Q: The target is a DF family (seleno)protein from Microbacterium: MNIELLHIAGCPSWVEAGRRVSEALREAGHDGAVLRYRLIQTEEDAAAVQFAGSPTITLNGNDLFPGSDRSDDLACRVYNTPAGLAGMPTVEQIREAITAYVD

The starting binder is a nanobody, numbered sequentially along its chain: QVQLVESGGGSVQPGESLRLSCQASGRIFSNLDIAWYRQAPGKQRELVARITPNGIEAYGDSAWGRFTISRDNTRNTVYLQMTSLNVEDTAVYYCNGLDAEELRRGEPEPYWGRGTQVTVSS

Modelled complex:
């Protein structure tokens, strides 16, 4: 299981988002998972992965939050959360996405 | 009260290895999300690696493929094994701790060590 957090330098939420990913992995029982933070610097970098704005969380190369709320540019991503629009998903949203993906 | 004490820093030549240690004293090591950060002169502090209470590892670009984070809960210690060191790794390395339950609630209060110097020079 390859978990990556794709981010750009201008969006500050990526460290906290990574902490939320790690907590979601713990809650979902994926104790052997390793998270990699990946800095996206150019459009070529973004084109090589499923980058959809910063942060993008991928599981085995696939965006955990496909569909709406995407940005095609090197820009900050907006997520719908129960508390409103935010720069990162909640721990529960990430856990549910991981669980739905892995069965 | 939680205190984080770093050790293992020193001067090495390019290509060599060092192991840093972060030992927690006080209340709840087993609940801490522990991270290593580093700050070189004139640079912003950057994340090197993190490890959760149950051992989930995370790595920044600077550490990927070269550094390994691990924890020993019986010794209340987190380690950073650094290999293939180069001059760009010269920095003060800081241990950082966050309570995992506070992180889950979105209210973490960080604990910081005083840092340990790593110098890589030829």
């Amino acid at each position: 299981m390859n978990i990556e957090l794709l981010h750009i330098a201008g969006c500050p939420s990526w460290v906290e988002a990574g902490r939320r990913v790690s907590e979601a992995l713990r809650e979902a029982g994926h104790d052997g998972a390793v998270l990699r933070y990946r800095l996206i610097q150019t459009e070529e970098d973004a084109a090589a992965v499923q980058f959809a704005g910063s942060p993008t969380i991928t599981l085995n190369g696939n965006d955990l939050f496909p569909g709406s709320d995407r940005s095609d540019d090197l820009a900050c991503r907006v997520y719908n959360t129960p508390a409103g629009l935010a720069g990162m998903p909640t721990v529960e949203q990430i856990r549910e996405a991981i669980t739905a993906y892995v069965d | 009260q939680v205190q984080l004490v770093e050790s293992g820093g020193g001067s090495v030549q390019p290509g060599e290895s060092l192991r840093l240690s972060c030992q927690a004293s006080g209340r709840i090591f087993s609940n801490l999300d522990i991270a290593w950060y580093r700050q070189a002169p004139g640079k912003q502090r950057e994340l090197v690696a993190r490890i959760t209470p149950n051992g989930i590892e995370a790595y920044g670009d600077s550490a990927w493929g070269r550094f390994t984070i691990s924890r020993d809960n019986t010794r209340n210690t987190v380690y950073l094994q650094m290999t293939s060191l180069n001059v760009e790794d010269t920095a003060v390395y800081y241990c950082n701790g966050l309570d995992a339950e506070e992180l889950r609630r979105g209210e973490p209060e960080p604990y910081w060590g005083r840092g340990t110097q790593v110098t890589v020079s030829s």

A: All structures and outcomes here are computed, with each verdict on binding taken from a predicted interface rather than a measurement.

Q: The first mutant is T52→S, in the binder's CDR2, where threonine only grazes the target's S22. What happens?

A: Predicted binding is improved, and this becomes the working design. Serine keeps the hydroxyl, drops a methyl group and brushes S22 just as lightly, so the contacts do not explain the gain.

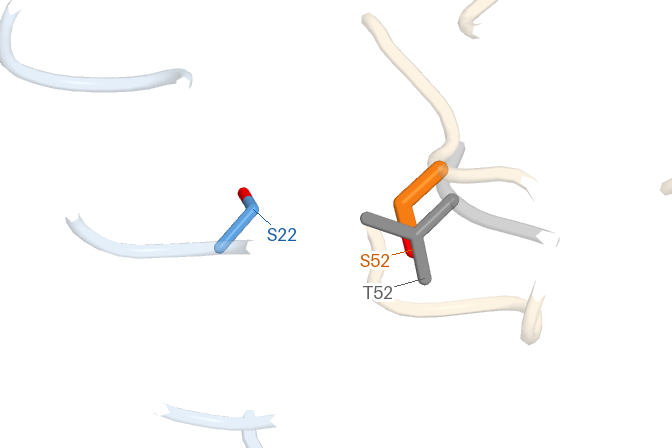
T52→S beside target S22, with the old side chain gray, the new one orange and target residues blue. Here and below, any dashes link polar atoms that lie close in one sampled model; some don't hold up in repeat predictions, and the text doesn't count them.

Q: What about I56→Q in CDR2? The isoleucine packs against target S22, L25, R26 and D31.

A: The modelled interface deteriorates. The nanobody takes a different pose, in which glutamine has no lasting contact with the target. A branched, nonpolar side chain probably fits against L25 and its neighbours better than a flexible amide.

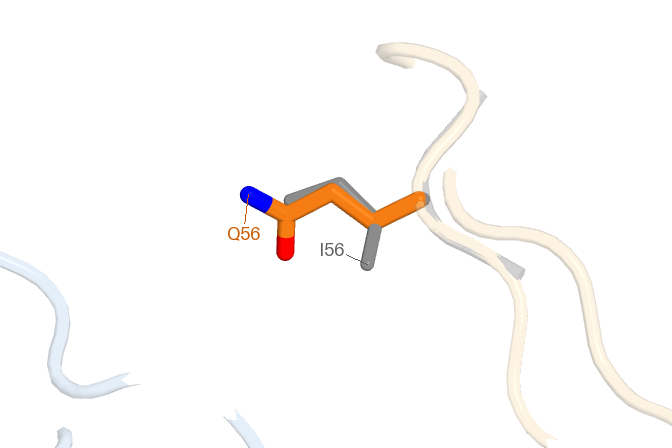
I56→Q, with the old binder laid onto the new pose and no target residue near enough to draw.

Q: Next is Y59→E + L98→K. In CDR2, Y59 rests on target V34 and forms backbone hydrogen bonds with L35 and Y37. In CDR3, L98 lies against target R19.

A: Computed binding goes down. E59 keeps the backbone bonds and forms a salt bridge with target R36, while the binder's D61 loses its own bridge to R36. Neither position 59 nor binder W64 now packs on V34. K98 pairs with target E16 but sits close to the positive R19. Binder D61 and N96 pick up other contacts, yet the lost packing and the charge repulsion may outweigh the gains. Neither mutation can be blamed alone.

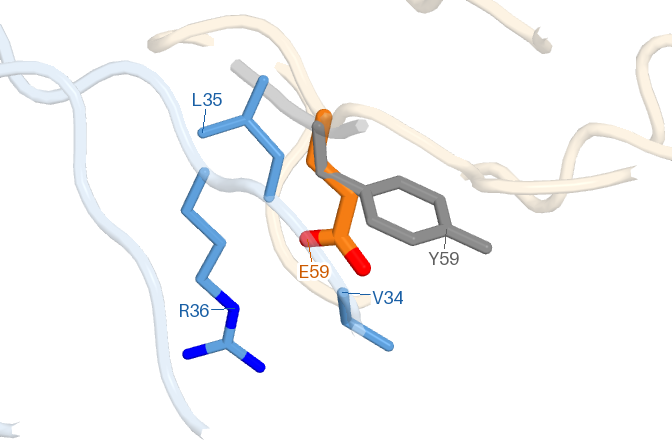
Y59→E with target V34, L35 and R36.

Q: How does R50→L fare? This CDR2 arginine hydrogen-bonds to target S22 and Y37 and packs against R19, despite their like charges.

A: It is predicted to weaken binding greatly. Leucine still packs on R19, and binder N96 gains a hydrogen bond to that residue, but the bonds to S22 and Y37 are gone. They seem to be worth more than relief from the repulsion.

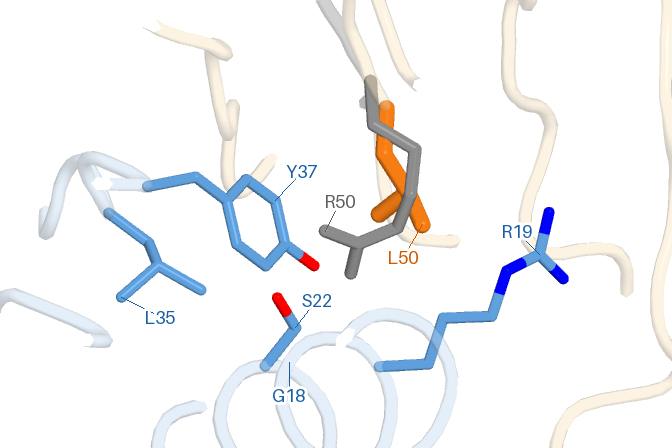
R50→L with target G18, R19, S22, L35 and Y37.

Q: And R50→G, at the same arginine that touches target R19, S22 and Y37?

A: Predicted binding is sharply reduced, and no reliable pose emerges. Glycine has no side chain for either packing or hydrogen bonding, which probably leaves the binder without an anchor.

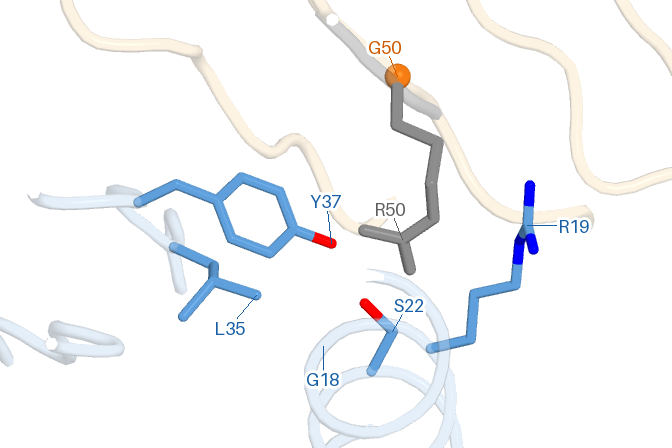
R50→G laid onto the earlier design's pose, with target G18, R19, S22, L35 and Y37.

Q: What does R50→D + N96→Y do? Besides changing that arginine, it replaces a CDR3 asparagine that lightly touches target R19.

A: The modelled interface deteriorates badly, with no placement that can be trusted. Aspartate might seem a natural partner for R19, but it is short and cannot donate hydrogen bonds as arginine does. The bulky tyrosine may also contribute.

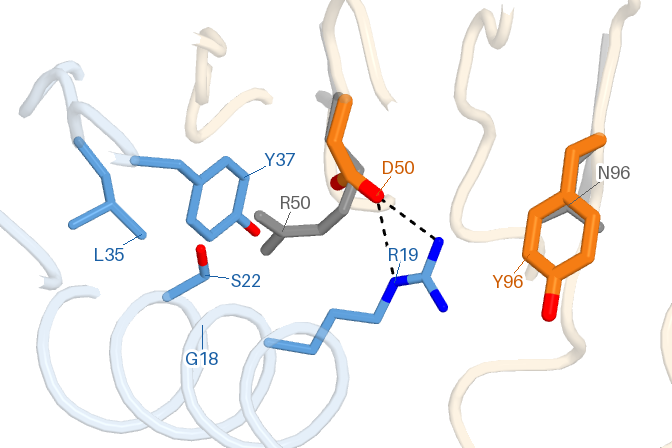
R50→D + N96→Y with target G18, R19, S22, L35 and Y37.

Q: Consider A58→P + N96→S + L103→F. In CDR2, A58 packs on target L35 and Y37. In CDR3, N96 grazes R19 and L103 lies against it.

A: Computed binding goes down steeply, and the nanobody moves to another surface. There F103 packs on target C76, A86 and G87, P58 skims G67 and S68, and S96 skims L85. Proline could distort the binder strand that pairs with the target through residues 57 and 59, though its effect is not isolated.

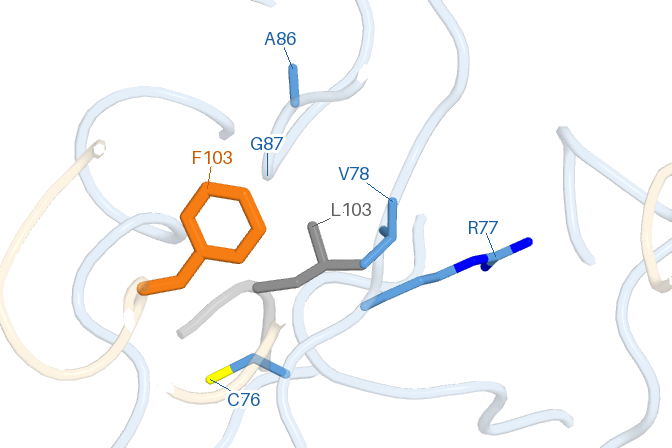
L103→F with target C76, R77, V78, A86 and G87, the old binder laid onto the new pose.

Q: What about N54→I + E57→L + R104→I? In CDR2, N54 packs on target R26 and hydrogen-bonds to D31, while E57 bonds backbone to backbone with L35. In CDR3, R104 is in slight contact with target E23.

A: Predicted binding is greatly reduced, and the complex has no dependable pose. Three polar residues become hydrophobic at once, which may suit this charged surface poorly. Their separate effects are unknown.

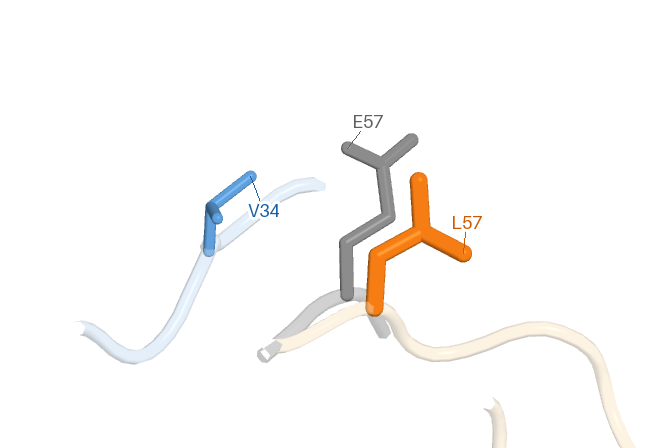
E57→L beside target V34.

Q: Take R50→L + Y59→H. The arginine contacts target R19, S22 and Y37, and the tyrosine covers V34 while its backbone pairs with L35 and Y37.

A: This is predicted to weaken binding severely, and no convincing pose is found. R50→L is very costly by itself, so the result says little about histidine at 59.

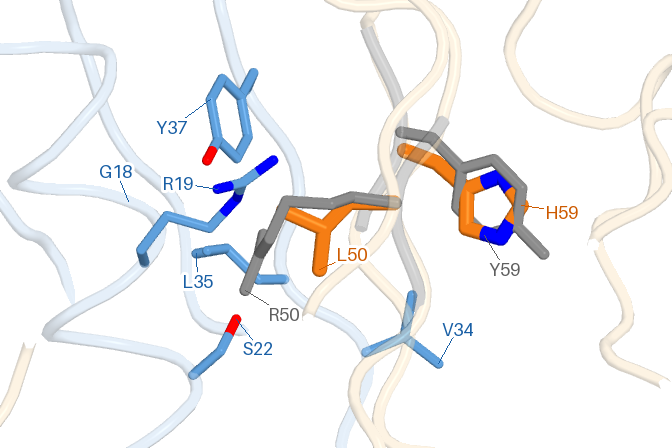
R50→L + Y59→H with target G18, R19, S22, V34, L35 and Y37.

Q: How about R50→Q, where arginine packs on target R19 and bonds to S22 and Y37?

A: Computed binding goes down, though less than with leucine or glycine. Glutamine keeps the R19 packing and the Y37 bond but loses S22, and binder N96 again bonds to R19. Retaining part of arginine's hydrogen bonding plausibly accounts for the smaller loss.

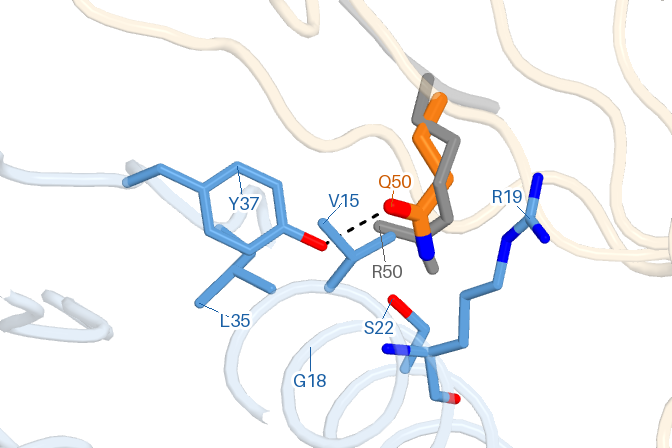
R50→Q with target V15, G18, R19, S22, L35 and Y37.

Q: What comes of E57→N? The glutamate's contact is its backbone hydrogen bond with target L35.

A: The modelled interface deteriorates. Asparagine makes the same backbone bond, so the contacts offer no explanation.

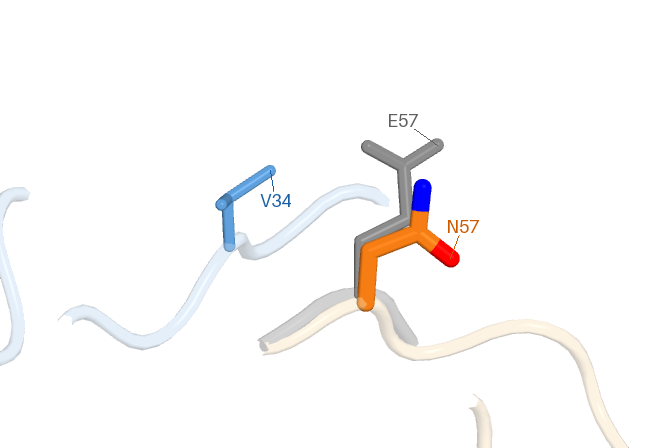
E57→N beside target V34.

Q: And E57→K + P108→N? E57 has that bond to target L35, while P108 in CDR3 has no consistent target contact.

A: Predicted binding is improved, and both mutations enter the working design. K57 keeps the backbone bond and N108 stays clear of the target, so no new contact accounts for it. Simply removing the negative charge is an unlikely reason, given the asparagine result. Lysine's length or charge might help, or replacing proline might relax the loop.

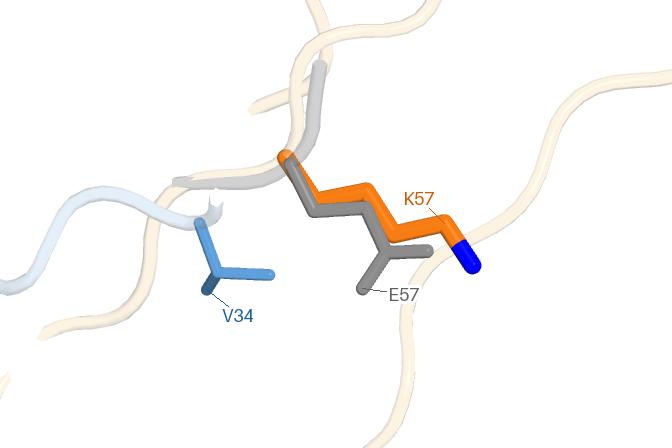
E57→K beside target V34.

Q: What does N54→G do? In the working design, this asparagine packs against target R26.

A: The modelled interface improves, and the mutation is carried forward. Glycine only brushes R26, so added contact is not the reason. It tolerates backbone angles that strain other residues, and may let the CDR2 turn settle more comfortably.

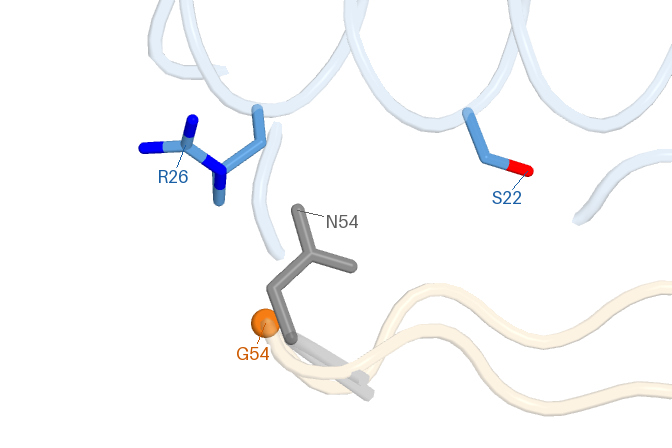
N54→G with target S22 and R26.

Q: Next is L98→I + L103→K + E107→N, all in CDR3. L98 packs on target R19, L103 now only skims E16 and R19, and E107 makes no steady contact.

A: Computed binding goes up, and all three join the working design. I98 keeps the packing on R19, and N107 stays off the target. K103 lies against E16 and forms a salt bridge with it, apparently without the crowding of like charges seen with lysine at 98. That bridge is a plausible contributor, but no mutant tests it alone.

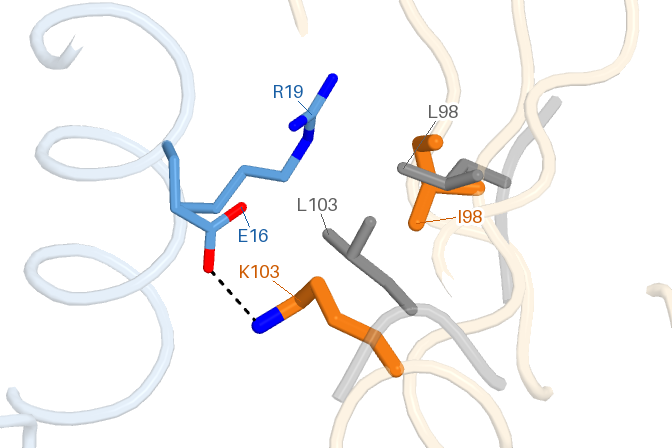
L103→K + L98→I with target E16 and R19.

Q: What about R50→G + Y59→H + I98→V? R50 bonds to target S22, Y37 and the G18 backbone, and both R50 and I98 pack on R19. Y59 rests on V34 and pairs with L35 and Y37.

A: Predicted binding is heavily reduced, and the pose changes. G50 grazes target W14 and V15, H59 grazes Y37 without the backbone pairing, and V98 lands on G10 and P12. Losing R50 could be enough to explain this, judging by the earlier glycine mutant.

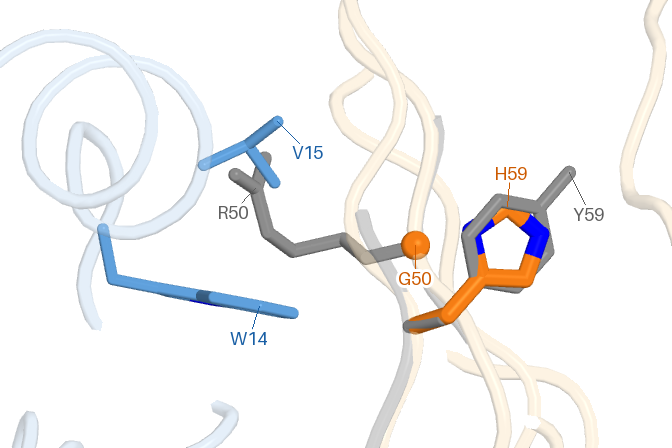
R50→G + Y59→H with target W14 and V15, the old binder laid onto the new pose.

Q: How does G54→K + Y59→D + R104→D fare? G54 brushes target R26, Y59 has its V34 packing and backbone pairing, and R104 now forms a salt bridge with E23.

A: The modelled interface deteriorates greatly as the nanobody docks elsewhere. K54 pairs with target D73, D59 just reaches S68, and D104 has no stable partner. In the former pose, K54 would sit near the positive R26 and D104 near the negative E23, with the tyrosine ring missing too. Any of these could be responsible.

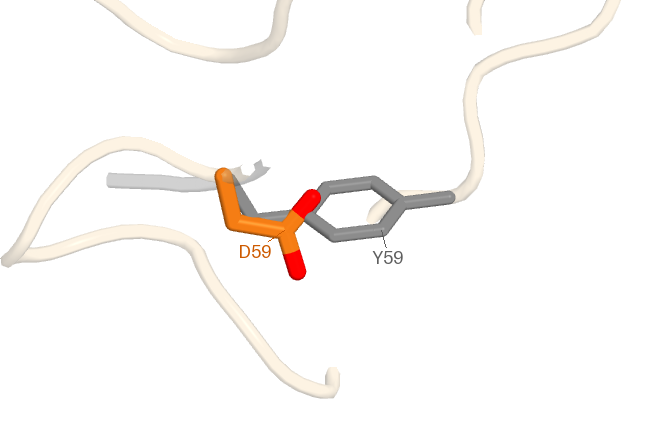
Y59→D, with the old binder laid onto the new pose and no target residue near enough to draw.

Q: Which design is best overall?

A: It is the working design carrying T52→S + N54→G + E57→K + L98→I + L103→K + E107→N + P108→N. Its modelled interface is confident, and predicted binding is greatly improved over the start.

Its sequence is: QVQLVESGGGSVQPGESLRLSCQASGRIFSNLDIAWYRQAPGKQRELVARISPGGIKAYGDSAWGRFTISRDNTRNTVYLQMTSLNVEDTAVYYCNGIDAEEKRRGNNEPYWGRGTQVTVSS

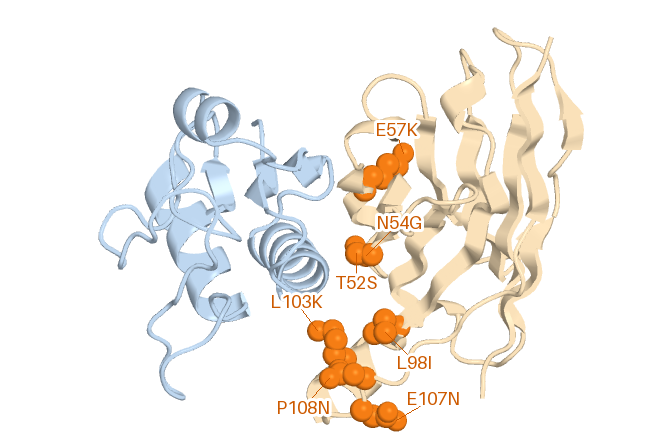
The whole final complex, with the target pale blue, the binder pale orange and the side chains that differ from the start as orange spheres.

Q: What does this target want from a binder?

A: The predictions favor a binder that grips both the target's helix around R19 and its strand from L35 to L39. Arginine at binder position 50 links the two, bonding to G18, S22 and Y37, and every replacement tried lowers predicted binding. Nonpolar I56 packs by target L25, while binder residues 57 and 59 pair with the strand through their backbones. A58 and Y59 add packing there, as do framework L47 on target W14 and Y37 and framework W64 on V34 and R36.

Around this core, the favored design matches charges: binder D33 with target R19, D61 with R36, K103 with E16 and R104 with E23. It also keeps a nonpolar residue at 98 against R19, with small serine and glycine at 52 and 54.

The predictions argue against replacing R50, or putting glutamine at 56 or asparagine at 57. On weaker evidence from combined mutations, they also disfavor proline at 58, losing the tyrosine at 59, hydrophobic swaps at the polar rim, and setting like charges beside each other without compensating hydrogen bonds.